Engineer: The starting design is a 94-residue minibinder against a YgiT-type zinc finger protein from Desulfobacterales.

Target: MNCIFCQSEINDDDILKDGIDARVAGEKTFPLEYNCPECIHVWVTESCAGRFPLDPFFQDPERRITLSRCIRKLCEQNHDNRLQGPLSLQKLSYLWMKK

Starting binder: SKKEARKEARKIIKKIEAALKEGRKLSRKLRKLEAQGKEESKEYIELTNQMLNTLDVVAFLINELKYLLIKAGIYGEFAPAVARAQIGLYRLIQ

Modelled complex:
Amino acid sequence: MNCIFCQSEINDDDILKDGIDARVAGEKTFPLEYNCPECIHVWVTESCAGRFPLDPFFQDPERRITLSRCIRKLCEQNHDNRLQGPLSLQKLSYLWMKK
Amino acid sequence: SKKEARKEARKIIKKIEAALKEGRKLSRKLRKLEAQGKEESKEYIELTNQMLNTLDVVAFLINELKYLLIKAGIYGEFAPAVARAQIGLYRLIQ
Repeated sequence: MNCIFCQSEINDDDILKDGIDARVAGEKTFPLEYNCPECIHVWVTESCAGRFPLDPFFQDPERRITLSRCIRKLCEQNHDNRLQGPLSLQKLSYLWMKK
Repeated sequence: SKKEARKEARKIIKKIEAALKEGRKLSRKLRKLEAQGKEESKEYIELTNQMLNTLDVVAFLINELKYLLIKAGIYGEFAPAVARAQIGLYRLIQ
């Protein structure tokens, strides 16, 4: 697959599995999480993974690359080079506004 | 019952208001650090992560409120409160 932000090739070995998060009414969610050569660590909610590729504002490759840089910076500043939790569209919008 | 749903809706609204208040406090701290050029500081990064978590809490509670209101058939009665909460979340993102 390709990274939803920077379009780097993501191999099956880089895909991290099984963040199961039971939500309201016991519904399971399946966040998308993988290692990325440019973003370091990508972790997004199931809703974000489905909606972000269709979001008209973030269809622009330059805006996606800008978010990639923001994500990389967050990862680099954390001890383990990982995001602390899955990103939602709201969190991505916040990062965009602080770019 | 609708009576029980209204009581629970008011509780959720109070939680949303508290989370939005926390978000505004974080925003003020972040803006102060930005004015000092400290966007690369450990404190700025920690507060950024706390803000991201607060955005999750607000979004989750708004969805819980909407689900409760729709299921109980009282969404119209609380529509202004839902709208105010959504605007509050939007303003934190700005």

How does it sit?

Analyst: All structures and outcomes here are computed predictions, untested by experiment. Helix 2 supplies most of the interface. Its Met51, Leu52 and Leu55 gather around target Tyr94, and its Asp56 forms a salt bridge with target Lys91. Binder Glu34 and Glu40 pair with target Lys98 and Lys73, while Ile93 on binder helix 3 rests against target Gln90 and Ser93.

Engineer: Each step builds on the best design so far, the parent. Is binding lower or higher after L52D/Q94Y?

Analyst: Much lower, as predicted. Binder Leu52 lies against target Lys91 and Tyr94, whereas the binder's terminal Gln94 only grazes target Met97. The variant cannot be placed reliably. Putting a carboxylate into a nonpolar contact is the likelier cause, though the two mutations aren't separated.

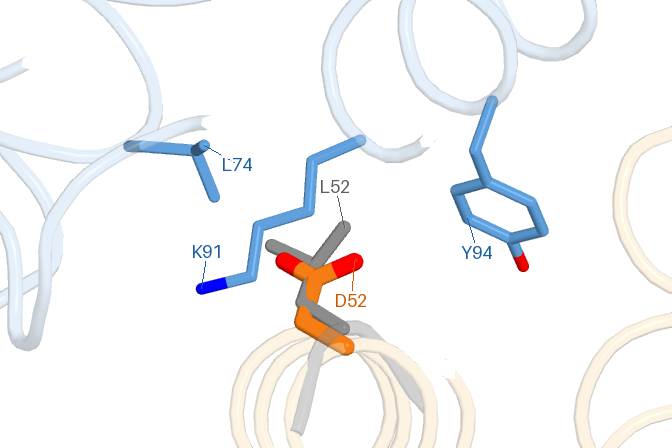
L52D overlaid on the parent's pose, with the old side chain gray, the new one orange, and target Leu74, Lys91 and Tyr94 blue. Here and below, any dashes link polar atoms that lie close in one sampled model; the discussion ignores those that don't recur across predictions.

Engineer: Does N49R/L52R bind less well than the parent?

Analyst: Yes, far less well in the prediction. In the parent, Asn49 meets target Gln84, a helical turn from binder Leu52. With arginine at both sites, no dependable pose emerges. Two long cations may be hard to fit near target Lys91.

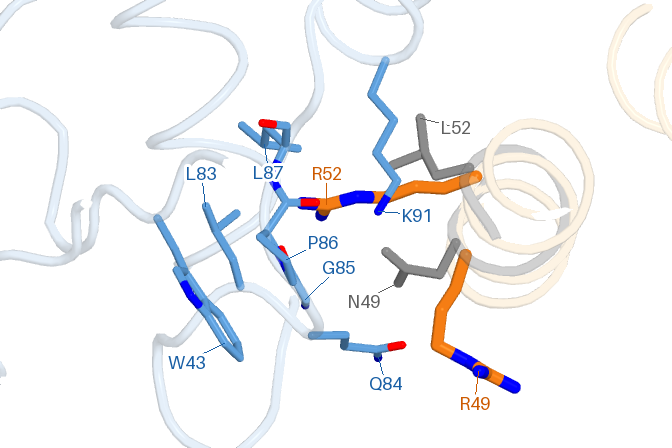
N49R/L52R overlaid on the parent's pose, near target Gln84, Pro86 and Lys91.

Engineer: Is L30Y/Y67R favourable for binding?

Analyst: No, it is predicted to be very unfavourable. Binder Leu30 only brushes target Tyr94, and binder Tyr67 has no lasting contact, so the contacts don't explain why the variant's placement becomes uncertain.

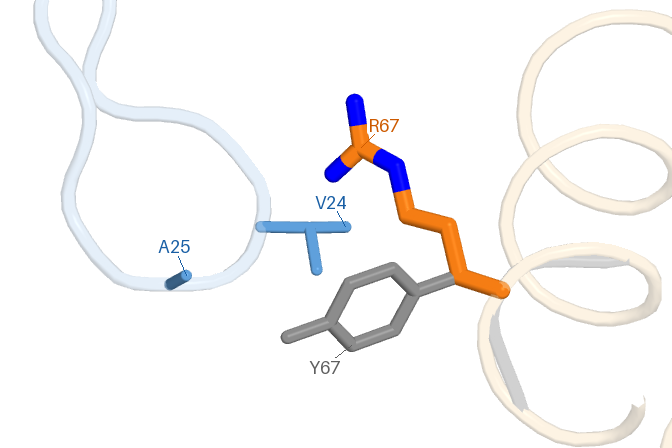
Y67R overlaid on the parent's pose, with target Val24 and Ala25.

Engineer: Should F60N/I70E go into affinity maturation?

Analyst: Yes, it boosts predicted binding and becomes the parent. Neither helix 2 position holds a target contact before or after. Elsewhere, binder Asp56 gains a hydrogen bond to target Ser88, and binder Ala59 settles against target Gln90. The benefit of these polar replacements looks indirect, and neither can be credited alone.

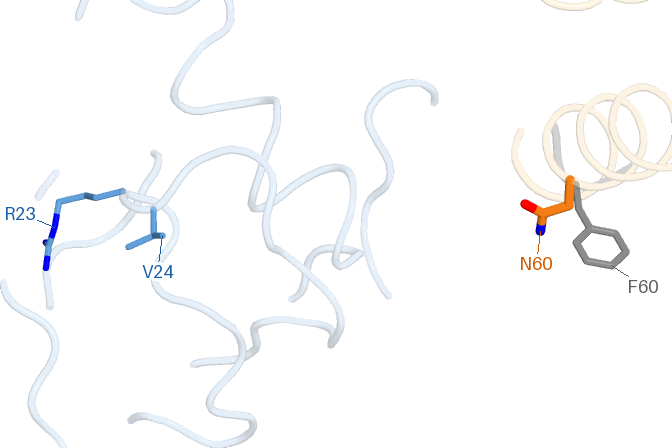
F60N with target Arg23 and Val24.

Engineer: Would E39S/I45A lose grip on the target?

Analyst: Yes, its modelled grip loosens. Binder loop position 39 has no stable contact either way. Alanine at binder position 45 still meets target Gln77, as isoleucine does, but its smaller surface may pack less well.

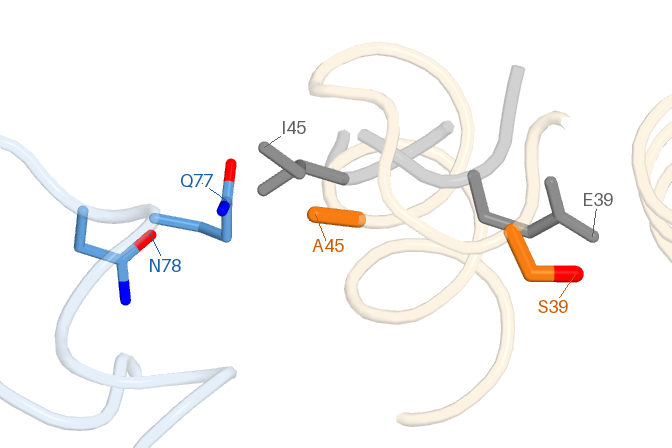
E39S/I45A with target Gln77 and Asn78.

Engineer: How would binding shift with E34K/E40T?

Analyst: It is expected to weaken sharply. On binder helix 1, Lys34 gives up the salt bridge to target Lys98 and merely skims that residue and Lys99. In the binder loop, Thr40 loses both the bridge to target Lys73 and the parent's hydrogen bond to target Gln77. The contacts gained with F60N/I70E also vanish, and new ones from the binder's C-terminal end to target Tyr94 and Lys98 apparently don't compensate.

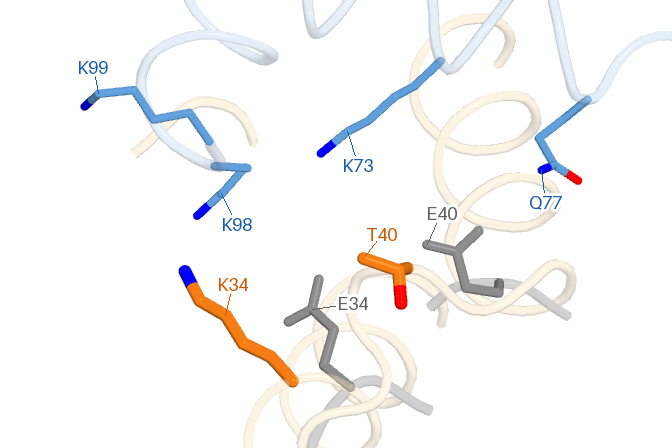
E34K/E40T with target Lys73, Gln77, Lys98 and Lys99.

Engineer: Is binding lower or higher after E40H/D56I?

Analyst: Predicted binding is far lower, with no trustworthy pose. Both mutations remove acids that pair with target lysines, Lys73 and Lys91. Isoleucine's side chain also cannot hydrogen-bond to target Ser88.

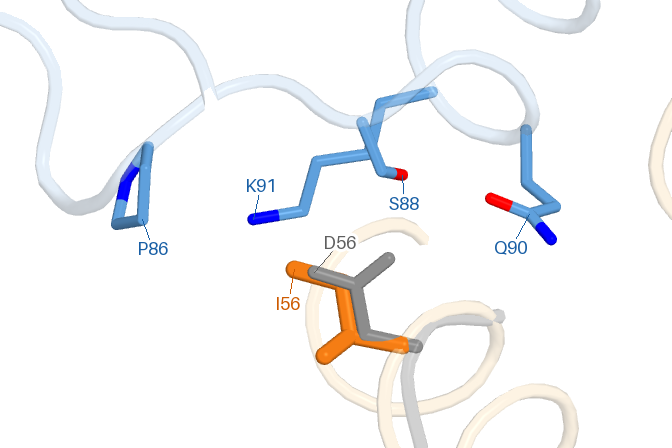
D56I overlaid on the parent's pose, near target Ser88, Gln90 and Lys91.

Engineer: Does I45K/L89G bind less well than the parent?

Analyst: Yes, less well, as modelled. Binder Lys45 still lies against target Gln77, while Gly89 on binder helix 3 loses a faint touch on target Gln90. Binder Leu52 picks up target Leu74, but the contacts gained with F60N/I70E disappear. Glycine might also destabilize its helix.

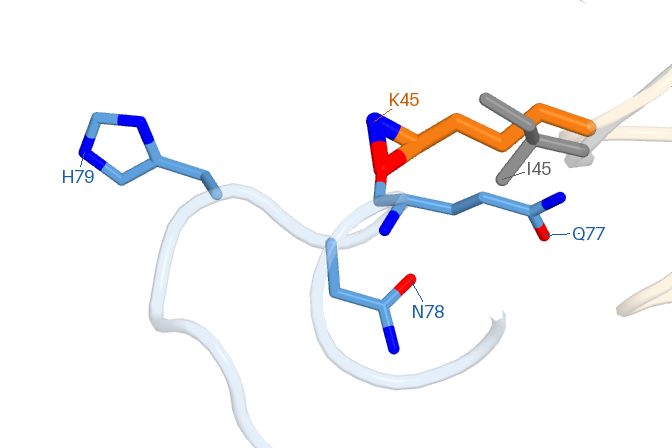
I45K with target Gln77, Asn78 and His79.

Engineer: Is L55Q/D56H a favourable change?

Analyst: No, the prediction is strongly unfavourable and leaves the pose unresolved. Glutamine puts a polar amide where leucine covers target Tyr94, and histidine removes the negative charge facing target Lys91. Either could undermine helix 2's hold.

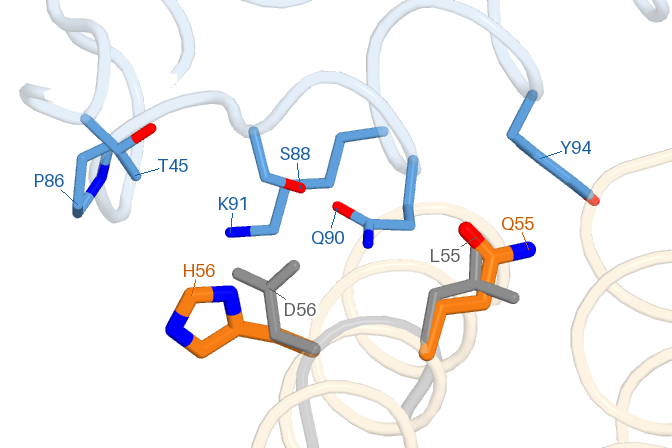
L55Q/D56H overlaid on the parent's pose, near target Ser88, Lys91 and Tyr94.

Engineer: Should E40A/L52A be carried forward?

Analyst: No, it severely undermines predicted binding, and no clear pose remains. Alanine can neither form the salt bridge to target Lys73 nor match leucine's coverage of target Lys91 and Tyr94. Since no bulk is added, the loss of useful interactions is a plausible cause.

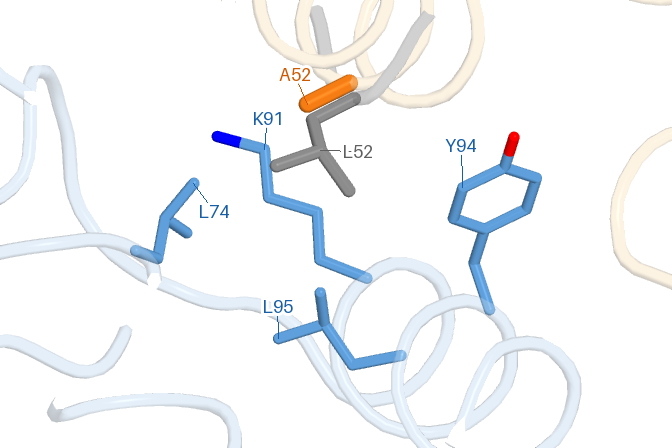
L52A overlaid on the parent's pose, near target Leu74, Lys91, Tyr94 and Leu95.

Engineer: Would N49L/L92T lose grip?

Analyst: Yes, its computed grip loosens greatly. Binder position 49 switches from target Gln84 to target Leu74, while binder position 92 grazes target Tyr94 with either side chain. Asparagine may suit the polar Gln84 better, but these modest contact changes don't fully explain the drop.

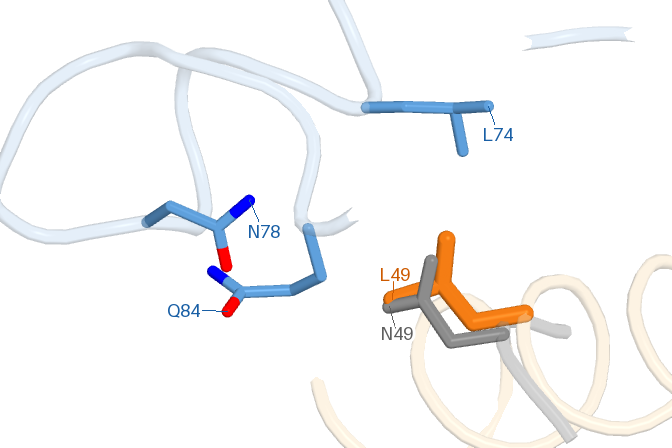
N49L with target Leu74, Asn78 and Gln84.

Engineer: How would binding shift with D56L/L89M?

Analyst: It is predicted to weaken greatly, with no settled placement. Binder Leu89 hardly reaches target Gln90, so suspicion falls on position 56. Leucine resembles aspartate in shape, but offers no charge for target Lys91 and no side-chain acceptor for target Ser88.

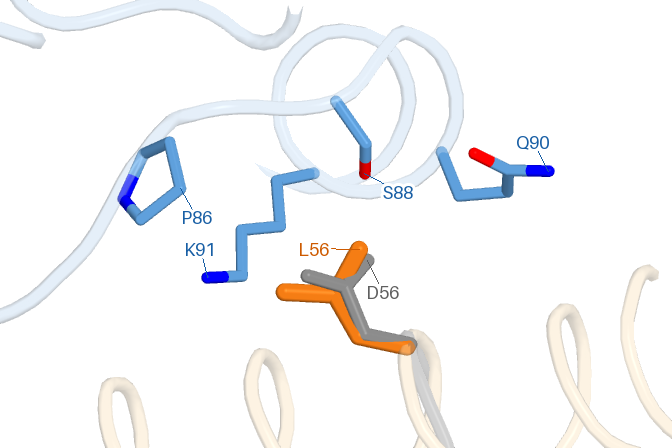
D56L overlaid on the parent's pose, near target Ser88, Gln90 and Lys91.

Engineer: Is binding lower or higher after E40G/I93V?

Analyst: Much lower in the prediction. Binder Gly40 lets go of target Lys73 and Gln77, and the shorter binder Val93 keeps target Ser93 but loses target Gln90. That glutamine also trades binder Ala59 for binder Leu89. The missing salt bridge may matter most, though it isn't isolated.

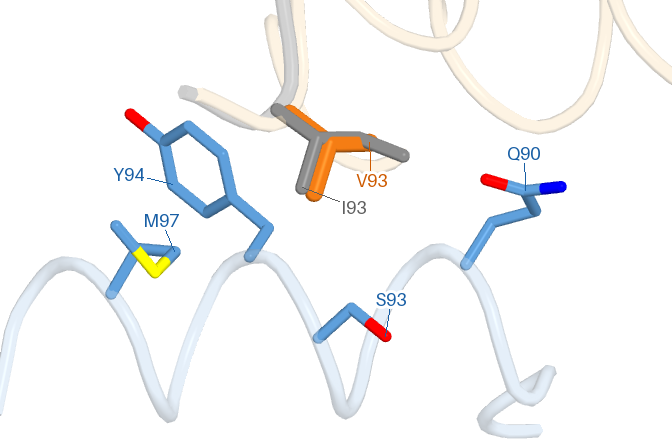
I93V with target Gln90, Ser93, Tyr94 and Met97.

Engineer: Does E40W/I45Q bind less well than the parent?

Analyst: Yes, far less well as computed, and its position is uncertain. Both original residues touch target Gln77, so that patch is altered twice. Tryptophan also brings a bulky, neutral ring in place of the acid paired with target Lys73.

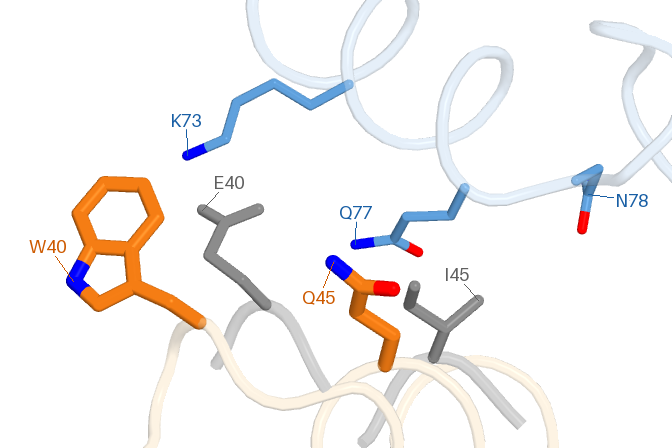
E40W/I45Q with target Lys73, Gln77 and Asn78.

Engineer: Is K25E/T48L favourable?

Analyst: Yes, it is predicted to be favourable and becomes the parent, retaining F60N/I70E. On helix 2, Thr48 only brushes target Leu74, whereas Leu48 joins the cluster around target Tyr94. Binder Asp56 adds a hydrogen bond to target Gln90. Position 25 on binder helix 1 has no persistent contact either way, so the added nonpolar packing is the likelier explanation, though K25E may contribute.

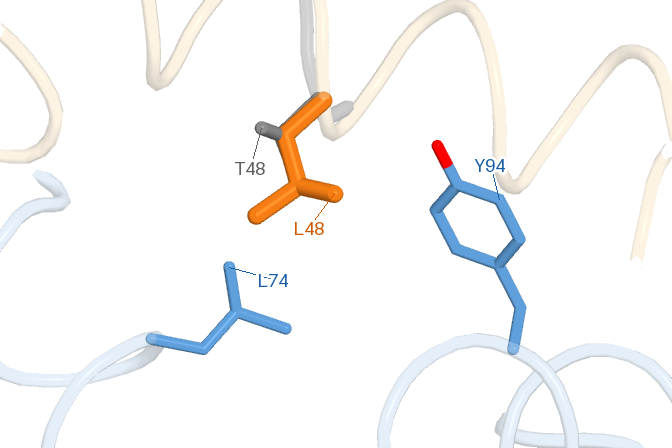
T48L with target Leu74 and Tyr94.

Engineer: Should L30M/I45R go into affinity maturation?

Analyst: No, it reduces predicted binding. Binder Met30 engages target Tyr94 more fully than leucine, and binder Arg45 keeps target Gln77. However, binder Leu52 trades its contact with target Leu95 for Leu74, and binder Asp56 loses its hydrogen bond to target Gln90. Those shifts may outweigh the local gain.

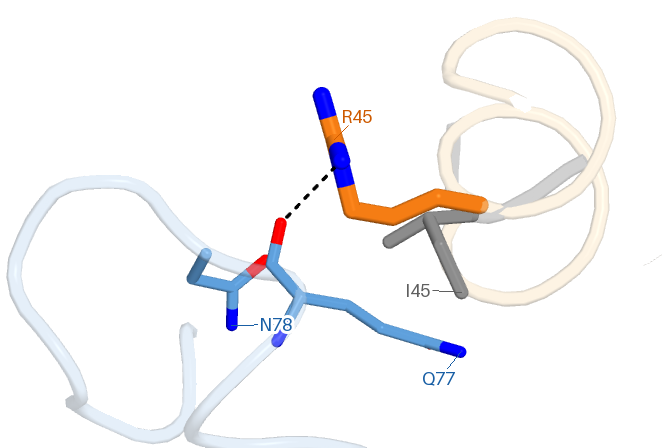
I45R with target Gln77 and Asn78.

Engineer: Would E34K/L55K lose grip?

Analyst: Yes, its modelled grip loosens drastically, leaving no reliable pose. One lysine replaces the acid facing target Lys98, inviting repulsion. The other brings charge into the nonpolar cluster around target Tyr94.

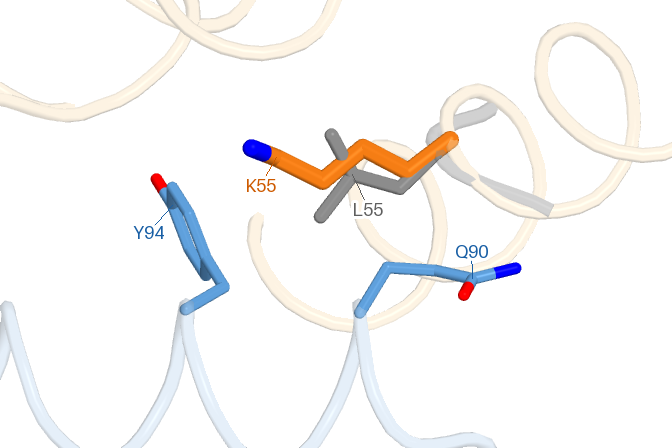
L55K overlaid on the parent's pose, near target Gln90 and Tyr94.

Engineer: How would binding shift with E40W/L52R?

Analyst: It is expected to weaken severely, with no convincing placement. The salt bridge to target Lys73 cannot form, and arginine probably fits poorly where binder Leu52 nestles among target Lys91, Tyr94 and Leu95.

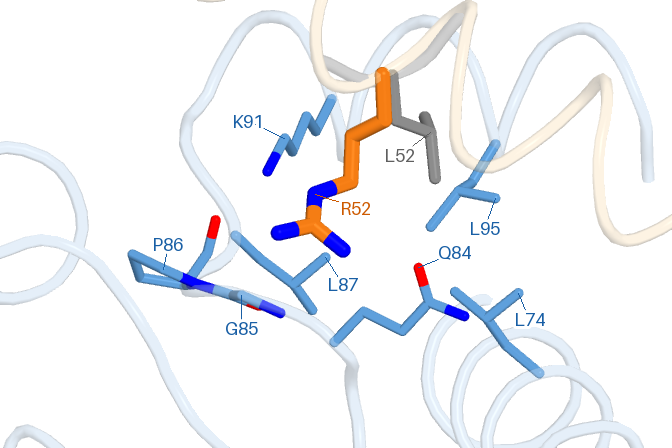
L52R overlaid on the parent's pose, near target Leu74, Lys91 and Leu95.

Engineer: Which design is best overall?

Analyst: The one carrying K25E/T48L/F60N/I70E. It is predicted to bind far better than the start, with a confidently modelled interface.

Final binder: SKKEARKEARKIIKKIEAALKEGRELSRKLRKLEAQGKEESKEYIELLNQMLNTLDVVANLINELKYLLEKAGIYGEFAPAVARAQIGLYRLIQ

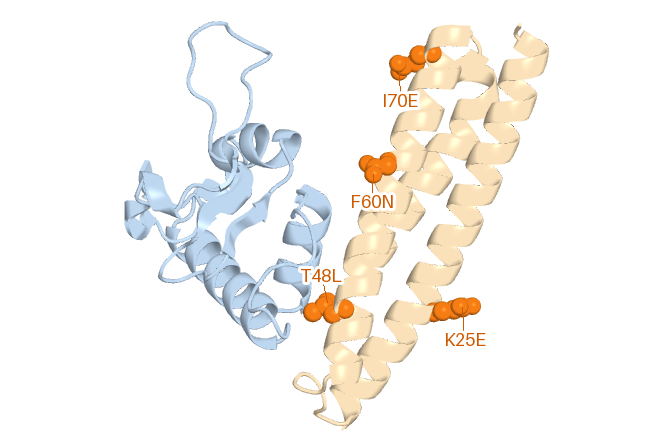
The final complex, with the target pale blue, the binder pale orange and the K25E/T48L/F60N/I70E side chains as orange spheres.

Engineer: What does this target want from a binder?

Analyst: The predictions favour a nonpolar cluster around target Tyr94, supplied by binder Leu48, Met51, Leu52 and Leu55. Around it they favour acids: binder Glu34, Glu40 and Asp56 facing target Lys98, Lys73 and Lys91, respectively, with Asp56 also hydrogen-bonding to target Ser88 and Gln90.

At the edges, they favour keeping binder Ile45 against target Gln77, binder Asn49 against target Gln84, and binder Ala59 and Ile93 against target Gln90. The binder's polar Asn60 and Glu70 are favoured as a pair, despite making no steady contact.

Because the mutations come in pairs, individual roles remain inferences. Still, the predictions argue against removing or reversing the three acidic charges, shrinking the packing side chains, or putting polar or charged groups at binder positions 52 and 55.